# Mutating a nanobody against a Pseudonocardia cupin

The target, a cupin from Pseudonocardia sulfidoxydans (possibly one domain of the protein): MDYEQQDFASPTESREFPHGRLDLLRVAGADIGRLTLQPGWRWSDDVRPIAGTDLCEAPHFQYHVSGTLRVRTADGTEFDAVPGQVTALPSGHDAWVVGDDPVVVVDWWGASDYARGD

The starting binder, a 113-residue nanobody: EVQLVESGGGVVQPGGSLRLSCVASRIDVSLNPNAWYRQTPGNQRDWLATITKSGKTHYADSVKGRFTVSRDNAKNTVYLQMNSLRPEDTALYYCRDMKHDYWGQGTLVTVSS

Here is the predicted structure of the unmutated complex.
């Protein structure tokens, strides 16, 4: 494999949805996404209508860059993800931005089809 | 300026039908997903139905089989056909552009005997 270098400032694809955007890269044969989510964002309000499922079914493997993301799993467990944390989320969750700071996460597993809708 | 204008609301008996329209200006309804929501007093807006850029449709379980979302690109209009209406369908109905988060003003639907 030859050397590859990509920058989220020049993404392969971007997807916009209410209160948020995904910037997608393809590096080393893998899709990597950066989600930028504004205060007031909630998956069930802003992405669910696009995805067409009751909960986010994508498993996620994410590094949390900034902001606080609260996650509720299908069994009703809630937790906060904060900057510096790495999370692995099972299929079947809702999530929302807590507080007034935007959430930025980098996602290796759930980015390719996130908010695609089609 | 971008506008979404809902119309077609009114009073209807249970079991009846209505067709709502959402006419867009300064945006093209064919380029983004468009969704319908409804709201009752004191509650958050509930998502009902979406039509995607490609024309694929999604529905909330509460309206699946009774409501149909569609789009006429030549008229720049999104529709919601509502059949078998029930009293719990009484609400203010909104359309939303799902890319840039534009909302209409709402059209009132009242289902009462």
């Amino acid at each position: 494999m030859d050397y590859e270098q990509q920058d989220f400032a020049s993404p392969t694809e971007s997807r916009e949805f209410p209160h948020g955007r995904l910037d997608l890269l393809r590096v080393a044969g893998a899709d990597i996404g950066r989600l930028t989510l504004q205060p007031g964002w909630r998956w069930s309000d802003d992405v669910r209508p696009i995805a067409g499922t009751d909960l986010c079914e994508a498993p996620h493997f994410q590094y949390h860059v900034s902001g606080t993301l609260r996650v509720r799993t299908a069994d009703g467990t809630e937790f906060d993800a904060v900057p510096g944390q790495v999370t692995a989320l099972p299929s079947g969750h809702d999530a929302w931005v807590v507080g007034d700071d935007p959430v930025v996460v980098v996602d290796w597993w759930g980015a390719s089809d996130y908010a695609r809708g089609d | 300026e971008v506008q979404l204008v809902e119309s077609g609301g009114g009073v209807v008996q249970p079991g009846g039908s209505l067709r709502l329209s959402c006419v867009a200006s300064r945006i093209d309804v064919s380029l983004n997903p468009n969704a319908w929501y409804r709201q009752t007093p004191g509650n958050q807006r509930d998502w009902l139905a979406t039509i995607t850029k490609s024309g694929k449709t999604h529905y909330a379980d509460s309206v699946k089989g009774r409501f149909t979302v569609s789009r006429d690109n030549a008229k720049n209009t999104v529709y919601l056909q509502m059949n078998s209406l029930r009293p719990e369908d009484t609400a203010l109905y909104y359309c939303r552009d799902m890319k840039h988060d534009y909302w209409g003003q709402g059209t009132l639907v009242t289902v009462s005997s």

The site on the target included a helical stretch (Asp45, Asp46 and Arg48 through Ala51), the strand residues Glu16 and Phe17, and the loop residues Pro18, His19, Gly52, Asp54, Gly117 and Asp118. Residues below are the nanobody's unless assigned to the target, and numbering runs sequentially along each chain, not by an antibody scheme.

All structures and binding effects described here were computed, not measured. Each design was built from and compared with the template, the best sequence up to that point.

## 1. Position 56

The first design put aspartate in place of Lys56, a CDR2 residue that grazed target Asp118. Computed binding fell steeply, and no reliable complex emerged. The new negative charge may have repelled the target's aspartate.

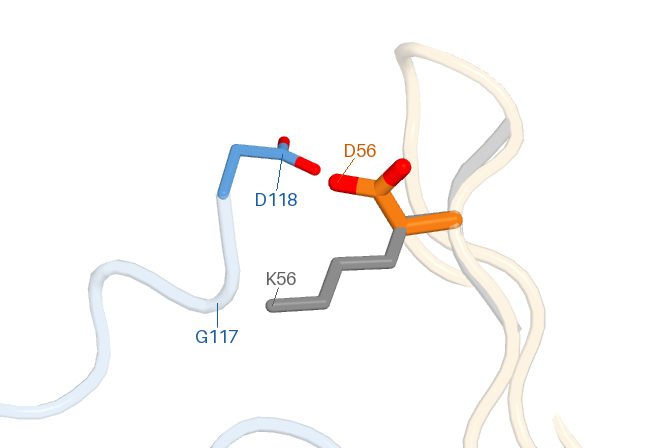
Aspartate in place of Lys56, laid onto the template's pose near target Gly117 and Asp118, with the old side chain gray, the new one orange and target residues blue. Only one of the repeated predictions is pictured each time, with dashes for its possible hydrogen bonds; the text counts only contacts that most of the models share.

## 2. Positions 52 and 100

Valine went in place of Thr52, which hydrogen-bonded to target Asp118, and tyrosine in place of His100, a CDR3 residue that brushed target Glu16. The pair was predicted to be advantageous and became the template.

Val52 rested against target Gly117, Lys53 gained a backbone hydrogen bond to that glycine, and His58 reached target Ala51. Tyr100 remained peripheral, while hydrogen bonds from Ser54 to target Asp118 and from Asp101 to target His19 disappeared. CDR2 may have settled more snugly, but neither mutation can be credited alone.

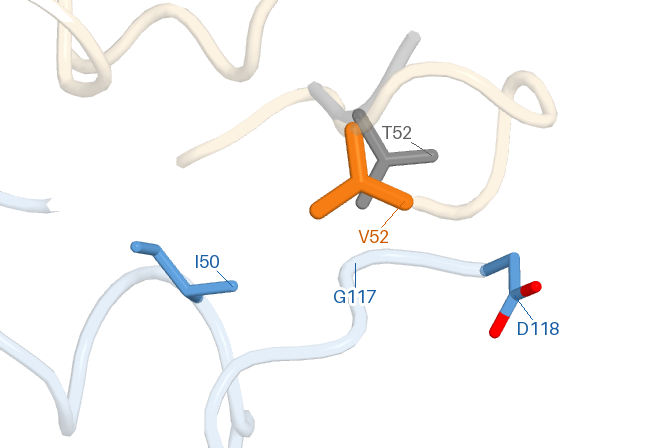
Valine in place of Thr52, with target Ile50, Gly117 and Asp118.

## 3. Positions 58 and 101

This design had tyrosine in place of His58 and glycine in place of Asp101. The histidine hydrogen-bonded to the backbone of target Ile50 and lay against target Ala51 and Gly52; the aspartate leaned on target Pro18. Computed binding went down sharply.

Tyr58 kept only the contact with target Gly52, and Gly101 hardly reached the proline. Either loss could have been responsible.

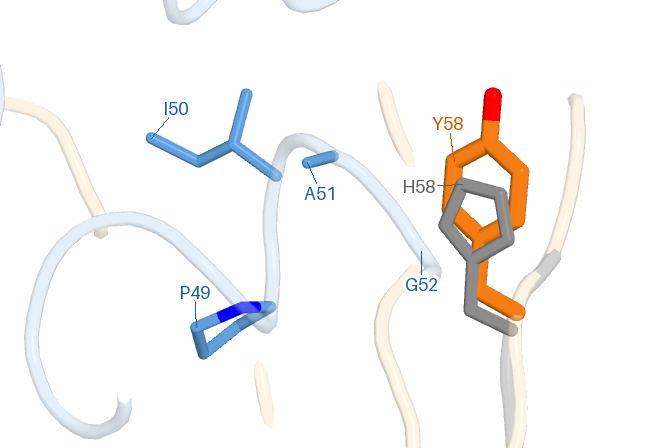
Tyrosine in place of His58, beside target Pro49 through Gly52.

## 4. Position 101

Glycine in place of Asp101, the neighbor of target Pro18, was next tried alone. Computed binding went up, and this became the template.

Although the glycine only skimmed the proline, Lys99 gained a salt bridge to target Glu16. Removing a negative charge near an acidic surface, or loosening CDR3, may have allowed this. The result also implicated Tyr58 in design 3.

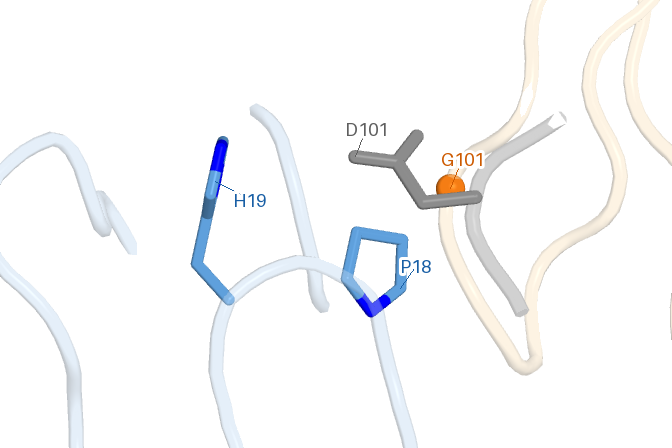
Glycine in place of Asp101, with target Pro18 and His19.

## 5. Positions 58 and 100

Tyrosine in place of His58, which met target Ile50, Ala51 and Gly52, was paired with histidine in place of Tyr100, at the edge of target Pro18. The combination was predicted to be severely damaging, leaving no dependable pose. Tyr58 was again suspect, perhaps being too long to lie against the target's backbone, though His100 may have contributed.

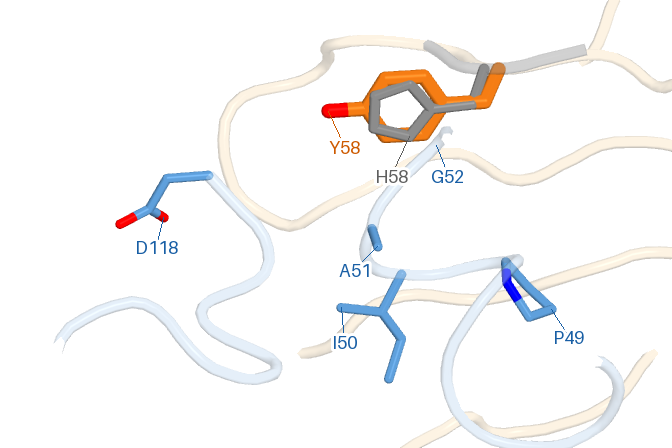
Tyrosine in place of His58, with target Pro49 through Gly52 and Asp118.

## 6. Position 101

Here alanine stood in place of Gly101, which lightly touched target Pro18. The mutation was expected to hurt.

Ala101 contacted target Pro18 and His19, Tyr37 reached target Pro49, and Lys53 met target Asp118. However, His58 lost its hold on target Ile50 and Ala51. Since glycine outperformed both aspartate and alanine, even a small side chain here may shift the nanobody's seating.

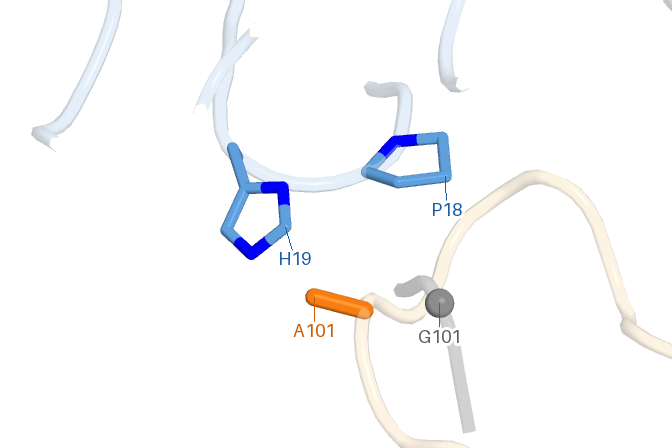
Alanine in place of Gly101, with target Pro18 and His19.

## 7. Position 50

Isoleucine was put in place of Thr50, a CDR2 residue that sat against target Pro49 and hydrogen-bonded to its backbone. Computed binding plunged, and the complex could not be modelled with confidence. Isoleucine is larger and has no hydroxyl, so it probably crowded the proline while forfeiting the bond.

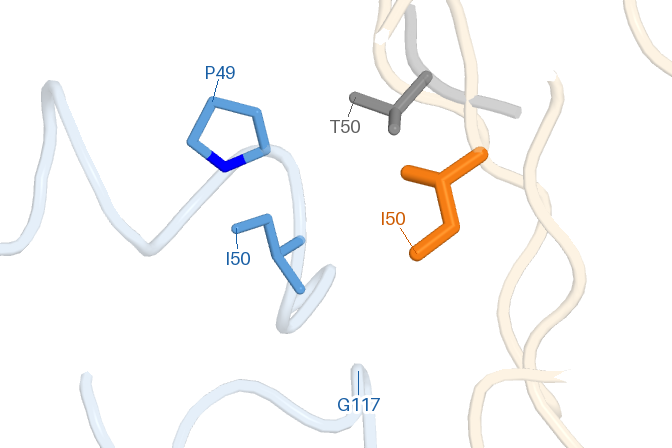
Isoleucine in place of the nanobody's Thr50, with target Pro49, Ile50 and Gly117.

## 8. Position 99

The mutation was serine in place of Lys99, the salt-bridge partner of target Glu16. Computed binding went down.

Ser99 still touched the glutamate and made a backbone hydrogen bond with target Phe17. Tyr100 also met the glutamate, and Ser54 bonded backbone to backbone with target Gly117. These gains apparently did not replace the charge pair.

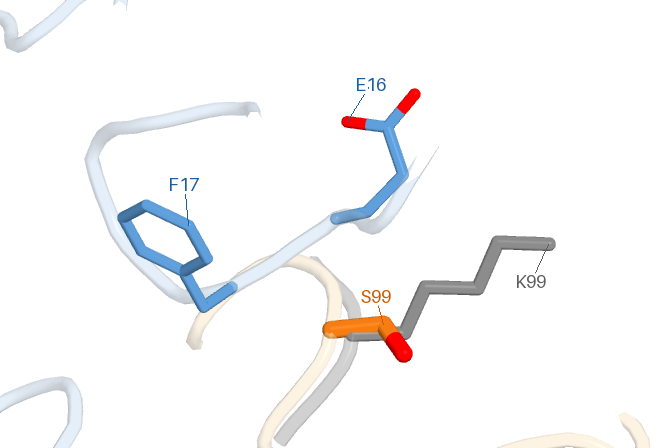
Serine in place of Lys99, with target Glu16 and Phe17.

## 9. Position 52

Tyrosine took the place of Val52, which rested against target Gly117. A large loss of binding was predicted, with no trustworthy pose. A space that accommodated threonine and valine was probably too tight for an aromatic ring.

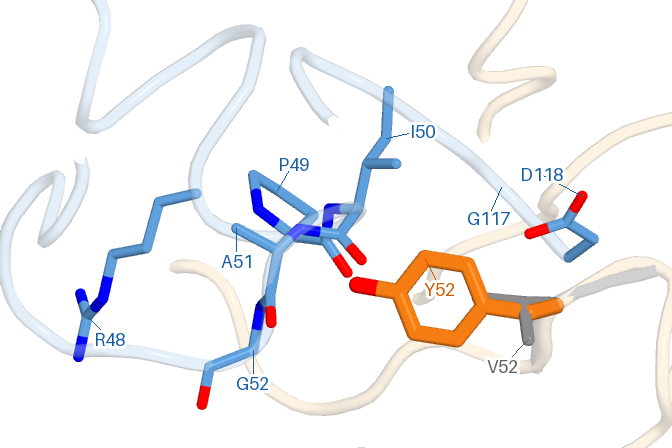
Tyrosine in place of Val52, laid onto the template's pose with target Arg48 through Gly52, Gly117 and Asp118.

## 10. Positions 96 and 100

Phenylalanine went in place of both Arg96 and Tyr100. The arginine formed a salt bridge with target Asp46, hydrogen-bonded to the backbone of target Asp45 and lay against target Pro18, which the tyrosine only brushed. The pair was expected to hurt badly and gave no convincing complex. Losing arginine was the likelier cause, since phenylalanine can supply neither polar interaction.

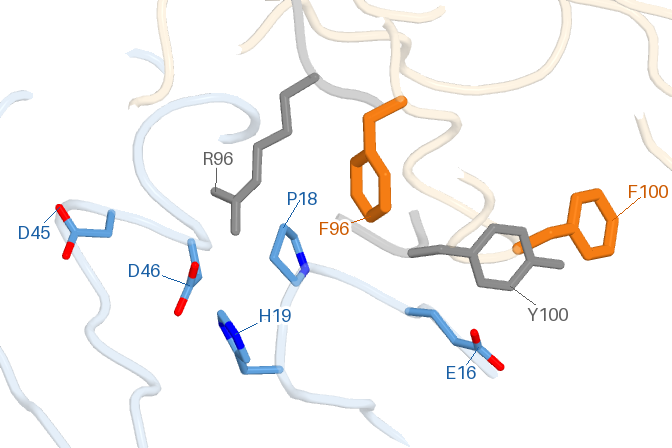
Phenylalanine in place of Arg96 and Tyr100, with target Glu16, Pro18, His19, Asp45 and Asp46.

## 11. Positions 53 and 97

This design carried tyrosine in place of Lys53, whose backbone bonded to target Gly117, and serine in place of Asp97, which grazed target Pro18. Together they were predicted to be damaging.

Tyr53 touched the glycine without the hydrogen bond, Ser97 had no lasting contact, and the bridge between Lys99 and target Glu16 vanished. Those lost polar links may explain the decline, but the mutations' shares were unresolved.

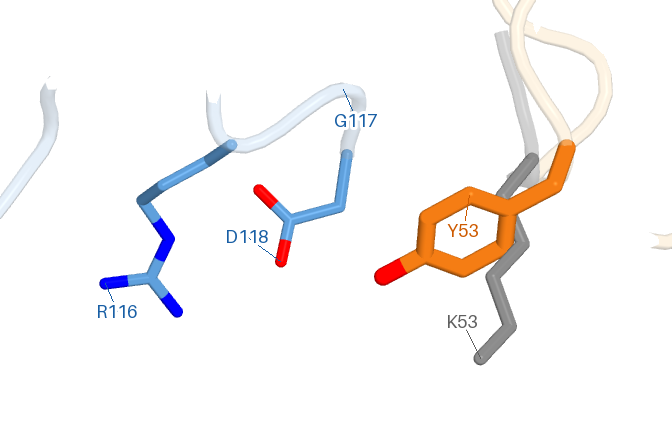
Tyrosine in place of Lys53, with target Arg116, Gly117 and Asp118.

## 12. Positions 33 and 98

Alanine in place of Pro33 accompanied valine in place of Met98. The CDR1 proline contacted target Ile50 and Gly117, while the methionine nestled among target Pro18, Asp46, Pro49 and Ile50. Computed binding dropped a long way, and the pose became uncertain. Short, branched valine may have been unable to span methionine's largely nonpolar niche, although position 33 also changed.

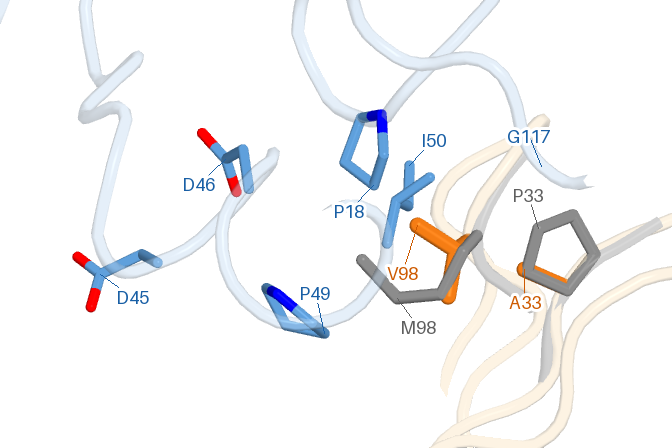
Valine in place of Met98 and alanine in place of Pro33, laid onto the template's pose with target Pro18, Asp46, Pro49, Ile50 and Gly117.

## 13. Positions 97 and 99

Glycine was tried in place of Asp97, at the fringe of target Pro18, with threonine in place of Lys99, the partner of target Glu16. Computed binding declined.

Gly97 stayed marginal. Thr99 made a backbone hydrogen bond with target Phe17 and Tyr100 met the glutamate, but Lys53 lost its bond to target Gly117. As with serine, a neutral residue at 99 gave up the salt bridge, a plausible part of the cost.

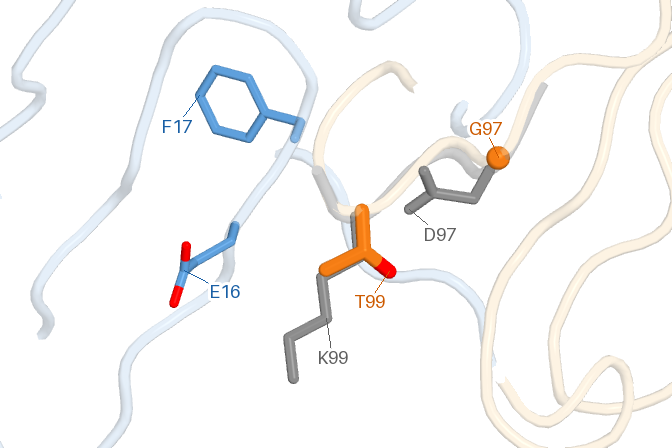
Threonine in place of Lys99 and glycine in place of Asp97, with target Glu16 and Phe17.

## 14. Positions 58 and 98

Asparagine went in place of His58, which contacted target Ile50 through Gly52, and glycine in place of Met98, which sat between target Pro18 and the helical stretch. The prediction was for heavy damage.

Asn58 hydrogen-bonded to the backbone of target Pro49 and still touched target Gly52, but Gly98 made only faint contacts. Emptying methionine's niche probably mattered, though the two effects could not be separated.

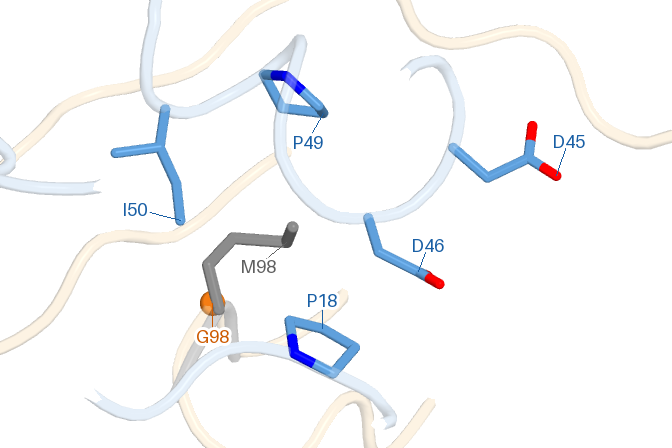
Glycine in place of Met98, with target Pro18, Asp45, Asp46, Pro49 and Ile50.

## 15. Positions 33 and 54

The mutations were serine in place of Pro33, which lay against target Ile50 and Gly117, and alanine in place of Ser54, which hydrogen-bonded to the backbone of target Asp118. They were expected to hurt.

Ser33 only skimmed the proline's former partners. Ala54 touched target Asp118 and bonded through its backbone to target Gly117. A polar residue beside isoleucine, or the missing hydroxyl at 54, could have been the cause.

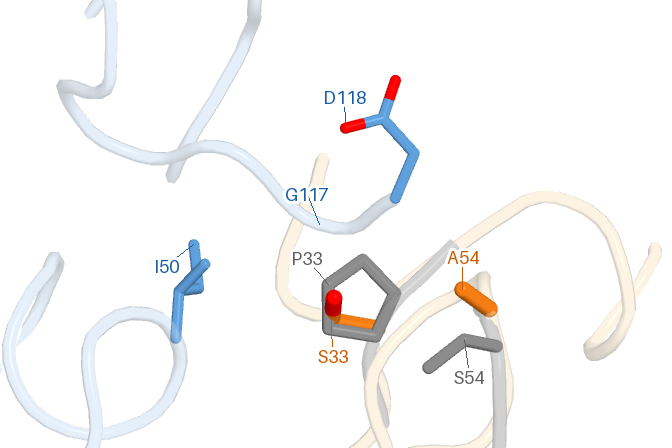
Alanine in place of Ser54 and serine in place of Pro33, with target Ile50, Gly117 and Asp118.

## 16. Positions 35 and 98

Methionine in place of Ala35, which just reached target Pro49, came with tryptophan in place of Met98, which contacted that proline and target Pro18, Asp46 and Ile50. Computed binding went down drastically, with no credible pose. Two larger side chains beside the same proline may have overfilled the interface.

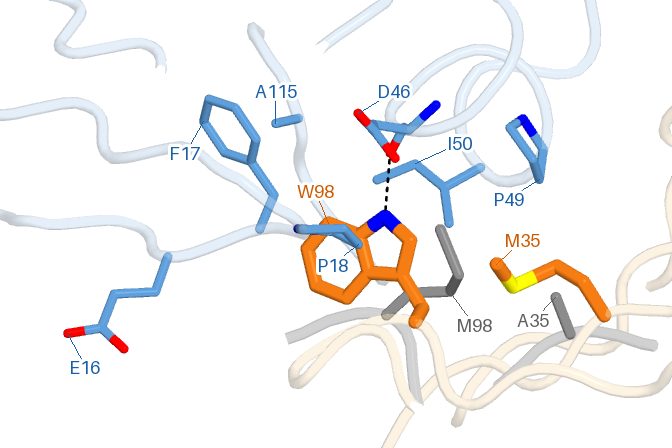
Tryptophan in place of Met98 and methionine in place of Ala35, with target residues including Pro18, Asp46, Pro49 and Ile50.

## 17. Positions 32 and 50

Tyrosine stood in place of Asn32, which had no persistent target contact, and serine in place of Thr50, which touched and hydrogen-bonded to target Pro49. The pair was expected to help and became the template.

Ser50 preserved both interactions, Tyr32 stayed clear of the target, and His58 lost its hydrogen bond to target Ile50. The contacts did not explain the gain, although serine's result was consistent with a need for a small, hydroxyl-bearing residue at 50.

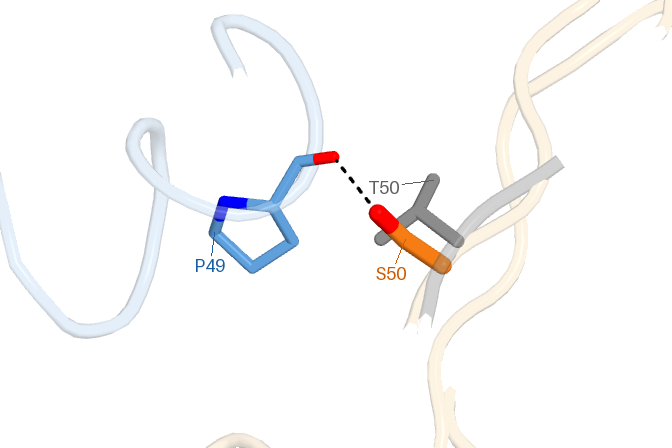
Serine in place of Thr50, with target Pro49.

## 18. Position 58

Phenylalanine was put in place of His58, now resting against target Ala51 and Gly52. This was predicted to be damaging.

Phe58 kept both contacts, so they offered no explanation. Histidine's compact, polar ring may suit this stretch of backbone better, which would also fit the designs containing tyrosine or asparagine here.

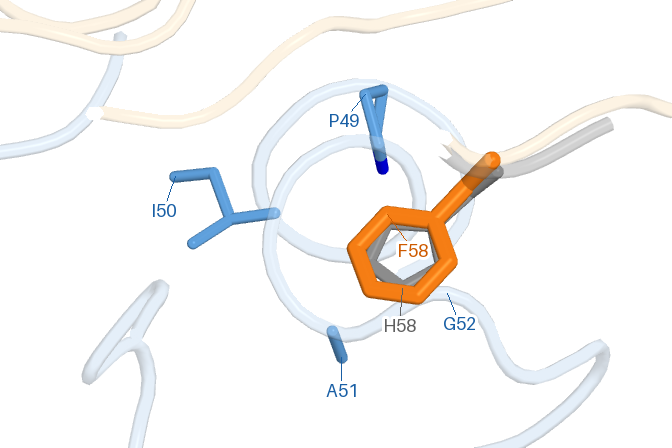
Phenylalanine in place of His58, beside target Pro49 through Gly52.

## 19. Position 33

Alanine in place of Pro33, which leaned on target Ile50, was tested alone. It was predicted to be tolerated, with essentially no change, and the template was retained.

Ala33 made lighter contact with the isoleucine, while Ser54 gained a backbone hydrogen bond with target Gly117. The proline ring thus seemed dispensable, pointing to Val98 as the problem in design 12, albeit on an earlier template.

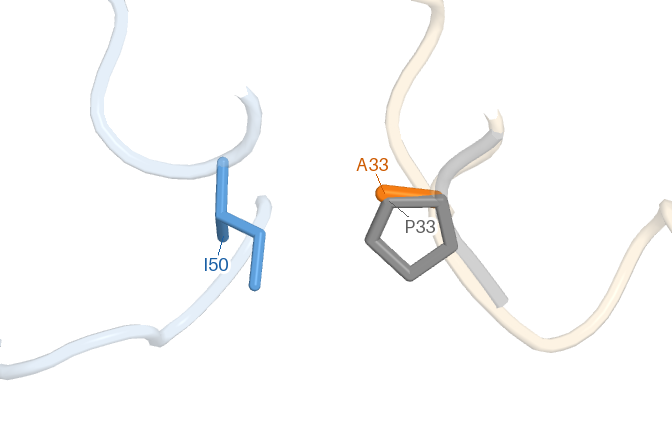
Alanine in place of Pro33, with target Ile50.

## What this target wants from a binder

The best sequence was design 17: EVQLVESGGGVVQPGGSLRLSCVASRIDVSLYPNAWYRQTPGNQRDWLASIVKSGKTHYADSVKGRFTVSRDNAKNTVYLQMNSLRPEDTALYYCRDMKYGYWGQGTLVTVSS

It carried tyrosine in place of Asn32, serine in place of Thr50, valine in place of Thr52, tyrosine in place of His100 and glycine in place of Asp101. Its computed binding was far above that of the starting nanobody, and its interface was modelled with confidence.

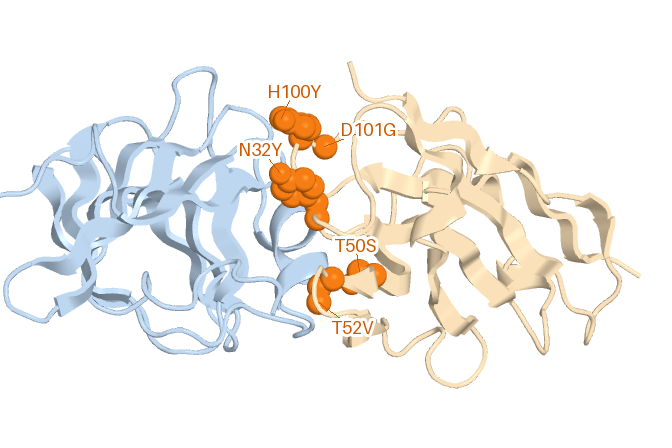
The final complex, with the target pale blue, the nanobody pale orange and side chains that differ from the start as orange spheres.

In CDR3, the predictions favored positive charges facing the target's acids: Arg96 at Asp46 and Lys99 at Glu16. They also favored flexible, nonpolar Met98 between the target's Pro18 and its helical stretch, and glycine at 101. Positions 96 and 98 were only changed alongside others, so their roles remained inferences.

In CDR2, they favored a small hydroxyl-bearing residue at 50 for the backbone of target Pro49, a compact residue such as valine at 52, and histidine at 58 against target Ala51 and Gly52. Framework Tyr37 hydrogen-bonded to the backbone of target Asp45, and Trp47 covered target Arg48 and Pro49, but neither was varied. Nor was Asp61, which sat near the like charge of target Asp54.

The predictions argued against aspartate at 56, bulk at 50 or 52, phenylalanine or tyrosine at 58, and giving up the basic residues or methionine of CDR3.